Student: What is the target, and where does the binder sit?

Tutor: It is a DNA polymerase beta domain protein region from the Terrabacteria group. The binder, a nanobody, sits against a helix near the target's N-terminus and some neighbouring loops. All structures and outcomes here are computed, and none is measured.

Student: The target sequence is MIEELLVEARQQLLDSELERILPLLEEEYAADAVYLFGSAATGDVHQWSDLDLVIIKETDQRFLDRIKDVIELVQPQVGMDIIVYTPQEFGRLSEERPFVREEILAKSKVLCAK

The starting nanobody, numbered sequentially rather than by an antibody scheme, is QVKLEESGGGLVQAGRSLRLSCAASEHLDTIPIMGWFRQAPGKERESVAVIVVSIDSTSYADSVKGRFTISRDNAKKTLYLQMNSLKPEDTAVYYCAAFNDRGSSYSSWGQGTQVTVSS

In silico complex, binder last:
Amino acid sequence: MIEELLVEARQQLLDSELERILPLLEEEYAADAVYLFGSAATGDVHQWSDLDLVIIKETDQRFLDRIKDVIELVQPQVGMDIIVYTPQEFGRLSEERPFVREEILAKSKVLCAK
Amino acid sequence: QVKLEESGGGLVQAGRSLRLSCAASEHLDTIPIMGWFRQAPGKERESVAVIVVSIDSTSYADSVKGRFTISRDNAKKTLYLQMNSLKPEDTAVYYCAAFNDRGSSYSSWGQGTQVTVSS
Repeated sequence: MIEELLVEARQQLLDSELERILPLLEEEYAADAVYLFGSAATGDVHQWSDLDLVIIKETDQRFLDRIKDVIELVQPQVGMDIIVYTPQEFGRLSEERPFVREEILAKSKVLCAK
Repeated sequence: QVKLEESGGGLVQAGRSLRLSCAASEHLDTIPIMGWFRQAPGKERESVAVIVVSIDSTSYADSVKGRFTISRDNAKKTLYLQMNSLKPEDTAVYYCAAFNDRGSSYSSWGQGTQVTVSS
């Protein structure tokens, strides 16, 4: 039906965007790790599905400034939700918050890690 | 918002060919996904062919595979549908559509062009 071809196209578009941005995140931003979560990670892609990313990066920047820098670097061509944690923040949240352990760590796809 | 205008429809005998054109108000490279859709009388609109523009990846409905080809000419800001070996079952209004994801998600549709395939 109308949605079948659009879902296939959306999956290809999201895959293409990941191929484009991962080198930027690894090499230019020098991320310590990048996780994909949400519908793109589980394979439950819809016509309008976004990329949901958690990036681990050692930095002294304020939370929102980290996100701004990533957006300026990658220039998203699809809908993209970005969170950037330091290794300390992520470690602490992973210990203190079941959601981070159970939803992000257990269900995410690791796109890169140092 | 991109504006789309289809042309090239008409009355044609079964077994013959038609090429549909879709003129866009913007460069096609700015549009993530485009496609051709059709609606026959009394039926729901269905997808015919879709393209992921940045990588030229194309997909087709099973009913048109091997007969229809989606393509584009960036210089002319035009999307095409080449329809070969037409059948009476291909009779429908054909629509061009663009699917954007900048800011909020939206689709843009042309007015449609009638294709009628006679026995």

Tutor: The target helix presents hydrophobic L5, L6, A9 and L13, bordered by E8, R10, Q12 and S16. The loops add W48, D50 and Q77 to G79. Each candidate is built on the best design so far, the current lead, and compared with it.

Student: The first replacement is P32N, in the binder's CDR1, where proline rests against target L13. What happens?

Tutor: It comes out far behind in the prediction, with no reliable pose. Proline may help shape this loop, but there are no trustworthy new contacts to inspect.

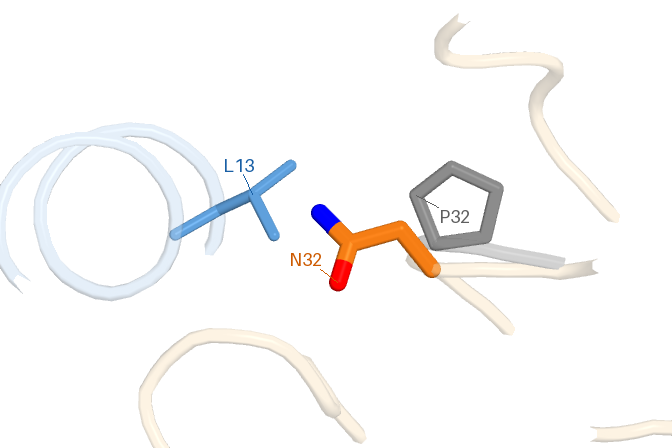
P32N overlaid on the earlier pose near target L13, with the old side chain gray, the new one orange and target residues blue. Each close-up shows one of several predicted models, with close polar atoms joined by dashes; the text follows the consensus of the predictions, so the two can differ.

Student: And Y106H, in CDR3? The tyrosine only grazes target W48.

Tutor: That is predicted to bind better and becomes the current lead. Histidine lies against W48, while binder S105 loses its contact there. The smaller ring may fit more easily beside the tryptophan.

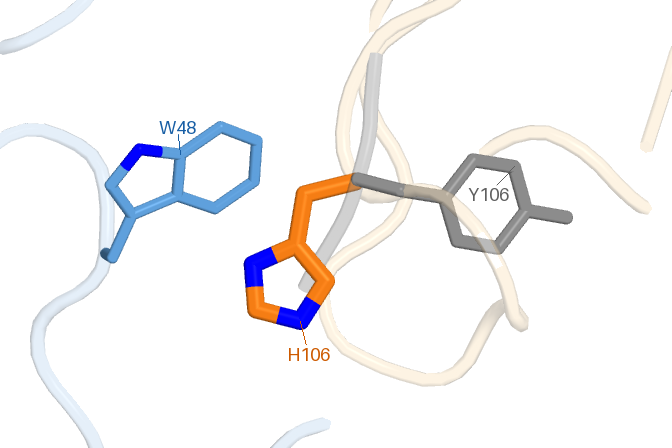
Y106H beside target W48.

Student: What about I33F/V50L/V52Y? Binder I33 and V52 cover target A9 and L13, and V50 covers L5 and L6.

Tutor: The modelled interaction gets much weaker, and the binder's placement is uncertain. Larger side chains probably crowd the helix, though no single replacement can be blamed.

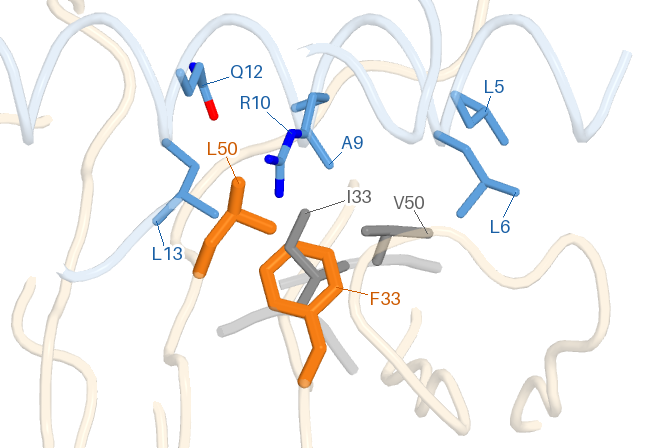
I33F and V50L near target L5, L6, A9 and L13.

Student: Next is V50R/S54T/F99Y. Besides V50 on its leucines, this involves S54, which brushes target L13 and S16, and F99, which meets L6 and W48.

Tutor: It ranks far worse, again without a dependable pose. Burying a charged arginine against leucines is a plausible cause, but the other replacements may contribute.

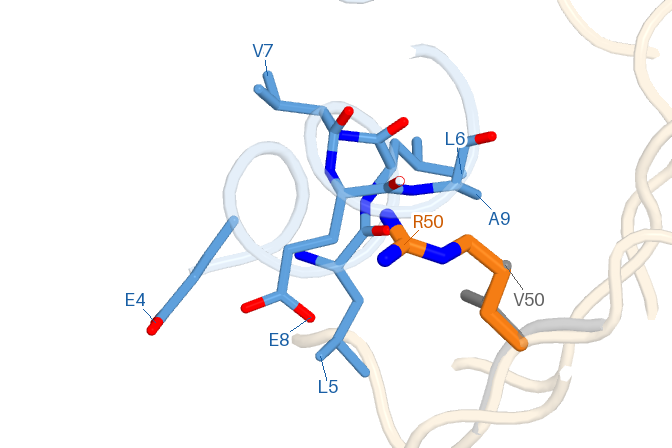
V50R overlaid on the earlier pose near target L5, L6 and A9.

Student: Suppose only that lightly touching CDR2 serine changes, as S54I?

Tutor: The predicted effect is negative. Isoleucine merely skims target L13, and binder I55 loses S16, although W109 picks up I2. The added hydrophobic bulk seems to find little to cover.

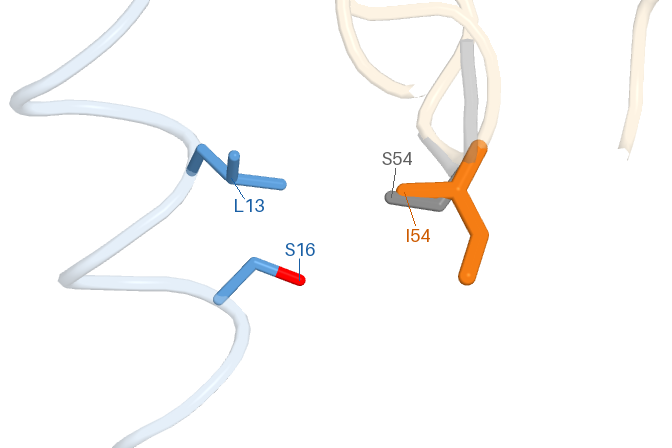
S54I near target L13 and S16.

Student: How does P32D fare, replacing the proline on target L13?

Tutor: It comes out behind in the prediction. Aspartate keeps that contact, and binder R102 gains a hydrogen bond to Q77. However, binder I33, V50 and D101 lose contact with L13, L6 and W48, respectively. A charge beside leucine may unsettle the surrounding fit.

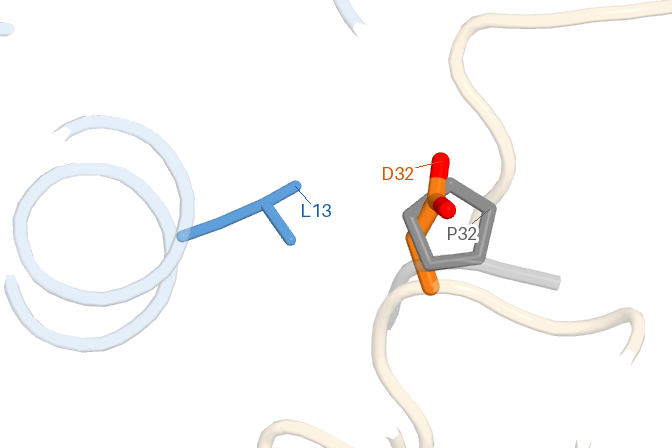
P32D beside target L13.

Student: V50I adds just one carbon to the CDR2 valine on target L5 and L6. What does that do?

Tutor: It is predicted to bind far worse. Isoleucine still meets both leucines, and binder R45 loses I2, which hardly explains so large a drop. Space here may be very tight, consistent with the earlier candidates carrying leucine or arginine.

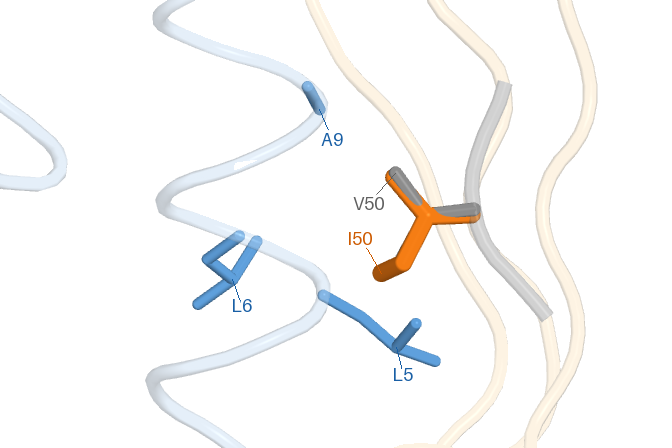
V50I near target L5, L6 and A9.

Student: And S59L, in CDR2? The serine makes only glancing contact with target L5, E8 and Q12.

Tutor: This one comes out ahead in the prediction and is the new current lead. Leucine settles against E8 and A9. It probably extends the hydrophobic contact over the alanine and the carbon portion of the glutamate.

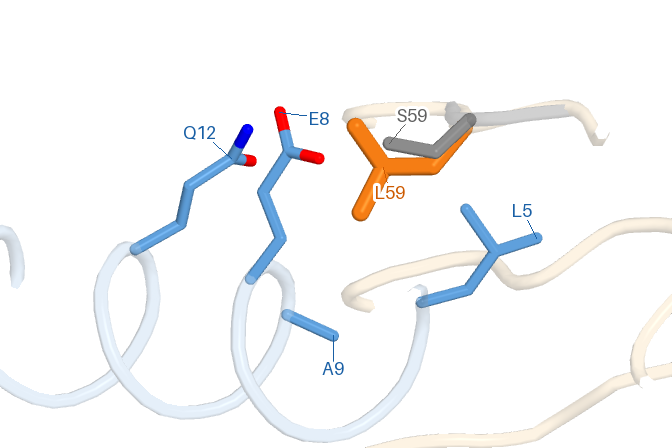
S59L near target L5, E8, A9 and Q12.

Student: Then comes I33V/V52I/S54E, changing the pair over target A9 and L13 and the serine at the edge of L13.

Tutor: The predicted effect is strongly negative. I52 adds contact with Q12, but V33 scarcely reaches the helix and E54 lies near target E17, another negative charge. Binder P32 and V50 also lose L13 and L6. Looser packing and repulsion could both matter.

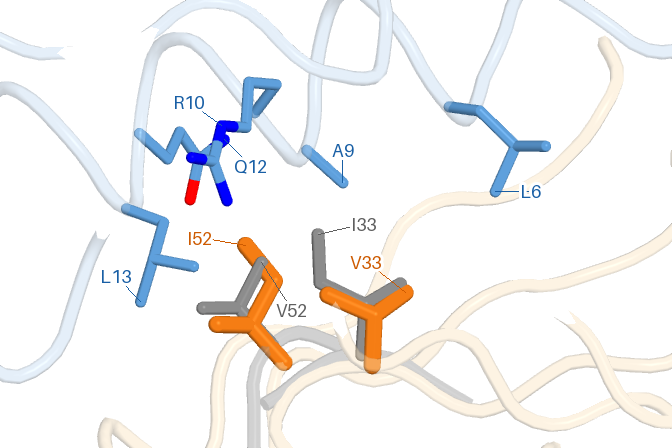
V52I and I33V near target A9, Q12 and L13.

Student: What of R102L, in CDR3? Arginine lies along target Q77 and V78 and hydrogen-bonds to the V78 backbone.

Tutor: It ranks worse. Leucine touches both residues, but its side chain cannot make that bond, which may account for the decline. Binder P32 also loses L13, and S105 takes over from H106 at W48.

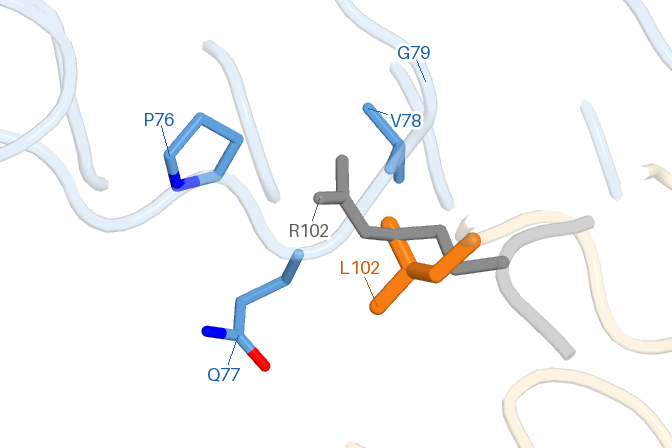
R102L beside target Q77 and V78.

Student: I55T/F99L/R102Y changes that same arginine, along with I55 on target S16 and F99 on L6 and W48. How does it rank?

Tutor: Far worse. L99 keeps its partners, but T55 touches the helix only lightly and Y102 has no lasting contact. Binder S54 gains a hydrogen bond to S16, while R45, V50 and D101 lose some packing. The cost may be spread over several positions.

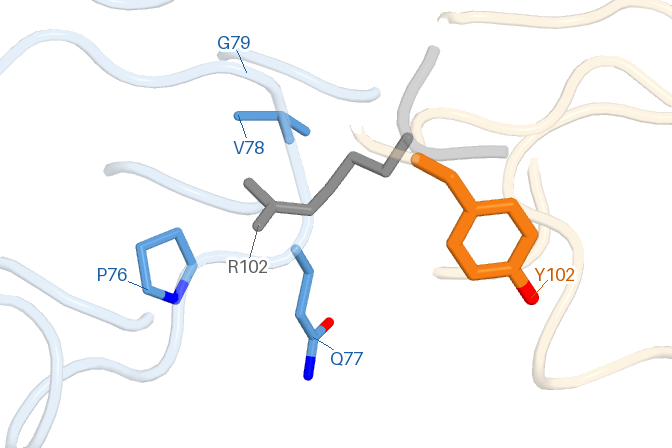
R102Y near target Q77, V78 and G79.

Student: What about F99V alone, at the CDR3 ring between target L6 and W48?

Tutor: The modelled interaction becomes much weaker. Valine still touches both, and binder I33 gains R10, but D101 loses W48 and its hydrogen bond to the G79 backbone. The ring may help position the rest of CDR3.

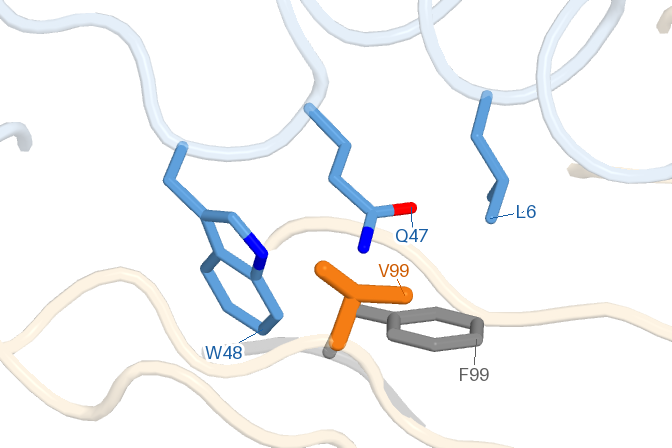
F99V near target L6 and W48.

Student: And F99L, putting leucine between the same partners?

Tutor: It too falls far behind in the prediction. Leucine keeps only L6, binder H106 loses W48, and D101 again loses its bond to G79. Hydrophobicity alone seems insufficient without phenylalanine's size and flat shape.

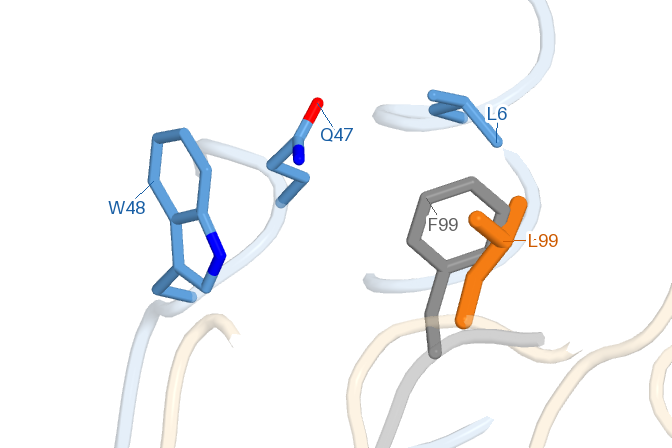
F99L near target L6 and W48.

Student: Now D101A. This CDR3 aspartate touches target W48, forms a salt bridge with R10 and hydrogen-bonds to the G79 backbone, while sitting near negatively charged D50.

Tutor: It is predicted to bind worse. Alanine just brushes Q77, binder R102 loses packing there, and S105 replaces H106 at W48. The salt bridge and hydrogen bond apparently outweigh any repulsion from D50.

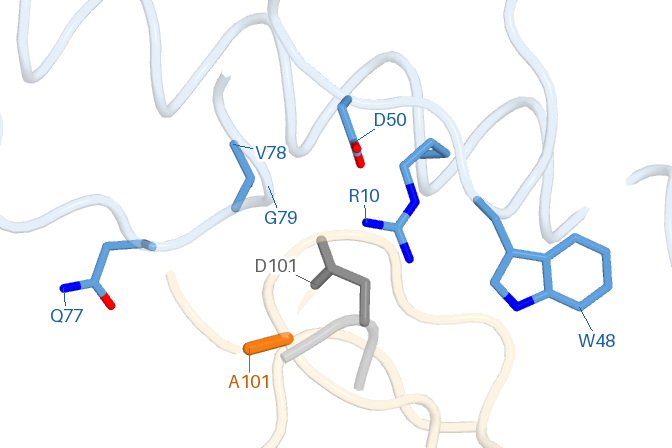
D101A near target R10, D50, Q77 and G79.

Student: How about P32N/S105K/H106Y? In the current lead, P32 rests on target L13, S105 has no steady partner, and H106 lies against W48.

Tutor: The modelled interaction gets stronger, making this the current lead. N32 keeps L13 and hydrogen-bonds to the Q77 backbone. K105 lies against W48 and forms a salt bridge with D50, despite being near positive R10, while the restored Y106 only grazes W48. Binder D101 gains contact with V78, and R102 trades its V78 packing for a hydrogen bond to Q77.

The new polar pairings may explain the gain, but no replacement can take the credit alone. P32N by itself ranks far worse in the starting design, so its effect seems to depend on context.

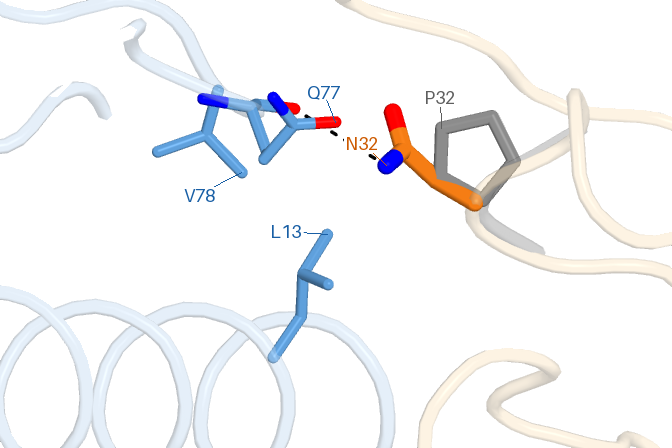
P32N near target L13, Q77 and V78.

Student: What follows from I33K/I55V/L59I? I33 covers target A9 and L13, I55 meets S16, and L59 meets E8 and A9.

Tutor: The predicted effect is heavily negative, and no pose can be trusted. Lysine would bring a charge onto a hydrophobic patch near positive R10, a likely problem, though the other replacements are not tested separately.

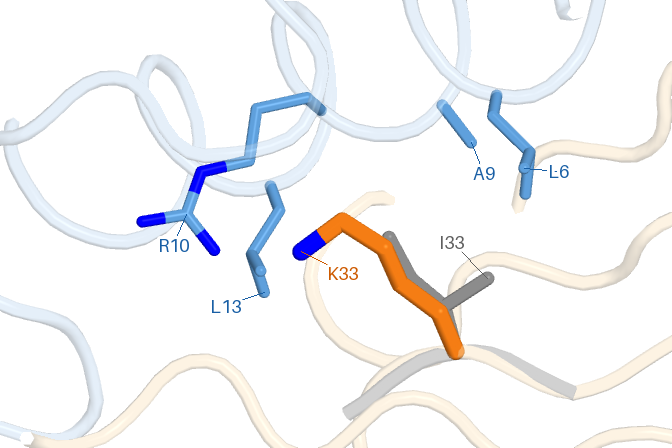
I33K overlaid on the earlier pose near target A9, R10 and L13.

Student: And D101G? The aspartate now touches target V78, still pairs with R10 and G79, and remains near D50.

Tutor: It ranks worse. Glycine makes a backbone-to-backbone hydrogen bond with G79, and binder K105 gains a bond to the W48 backbone and is no longer close to R10. The salt bridge to R10 is gone, however, and as with alanine, that loss is a likely cause.

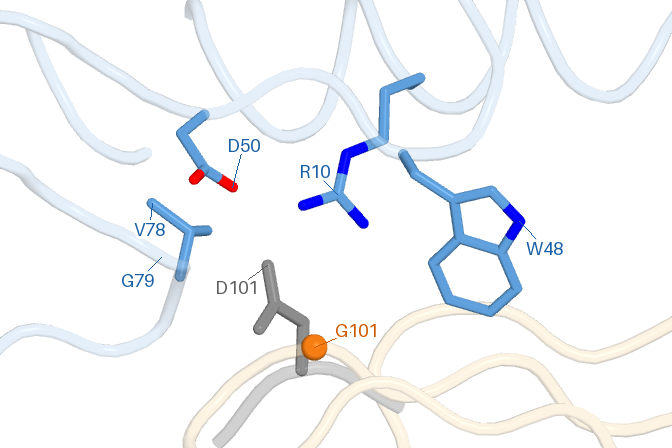
D101G near target R10, D50, V78 and G79.

Student: Which design is best overall?

Tutor: The one carrying P32N/S59L/S105K, with position 106 back at tyrosine. It is predicted to bind far better than the start, with a confidently modelled interface. Its sequence is QVKLEESGGGLVQAGRSLRLSCAASEHLDTINIMGWFRQAPGKERESVAVIVVSIDSTLYADSVKGRFTISRDNAKKTLYLQMNSLKPEDTAVYYCAAFNDRGSKYSSWGQGTQVTVSS

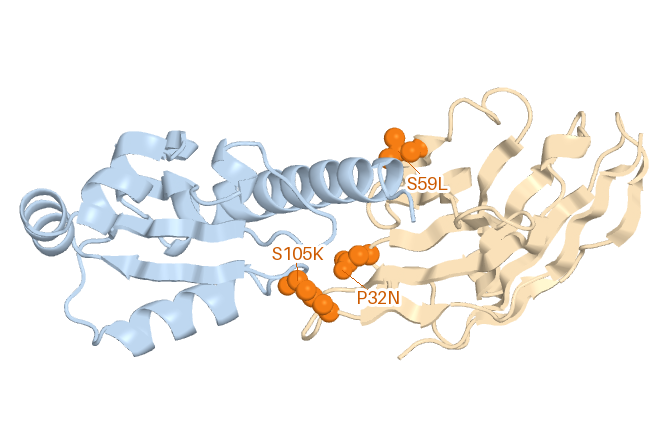
The final complex, with the target pale blue, the binder pale orange and side chains that differ from the start as orange spheres.

Student: So what does this target want from a binder?

Tutor: The predictions favor compact hydrophobic side chains over the target helix: V50 on L5 and L6, and I33 and V52 on A9 and L13. Leucine at 59 extends that patch to E8, while phenylalanine at 99 spans L6 and W48. Binder S57 and I55 meet Q12 and S16 at the edge.

Toward the target loops, they favor polar partners: aspartate at 101 for R10 and the G79 backbone, and arginine at 102 for Q77. Lysine at 105 facing D50 and asparagine at 32 reaching Q77 are supported only in combination.

They argue against enlarging V50, shrinking F99, removing the charges at 101 or 102, or placing aspartate at 32 or isoleucine at 54. Extra bulk or charge over the helix's hydrophobic face also looks unfavorable, though that evidence comes largely from combined replacements.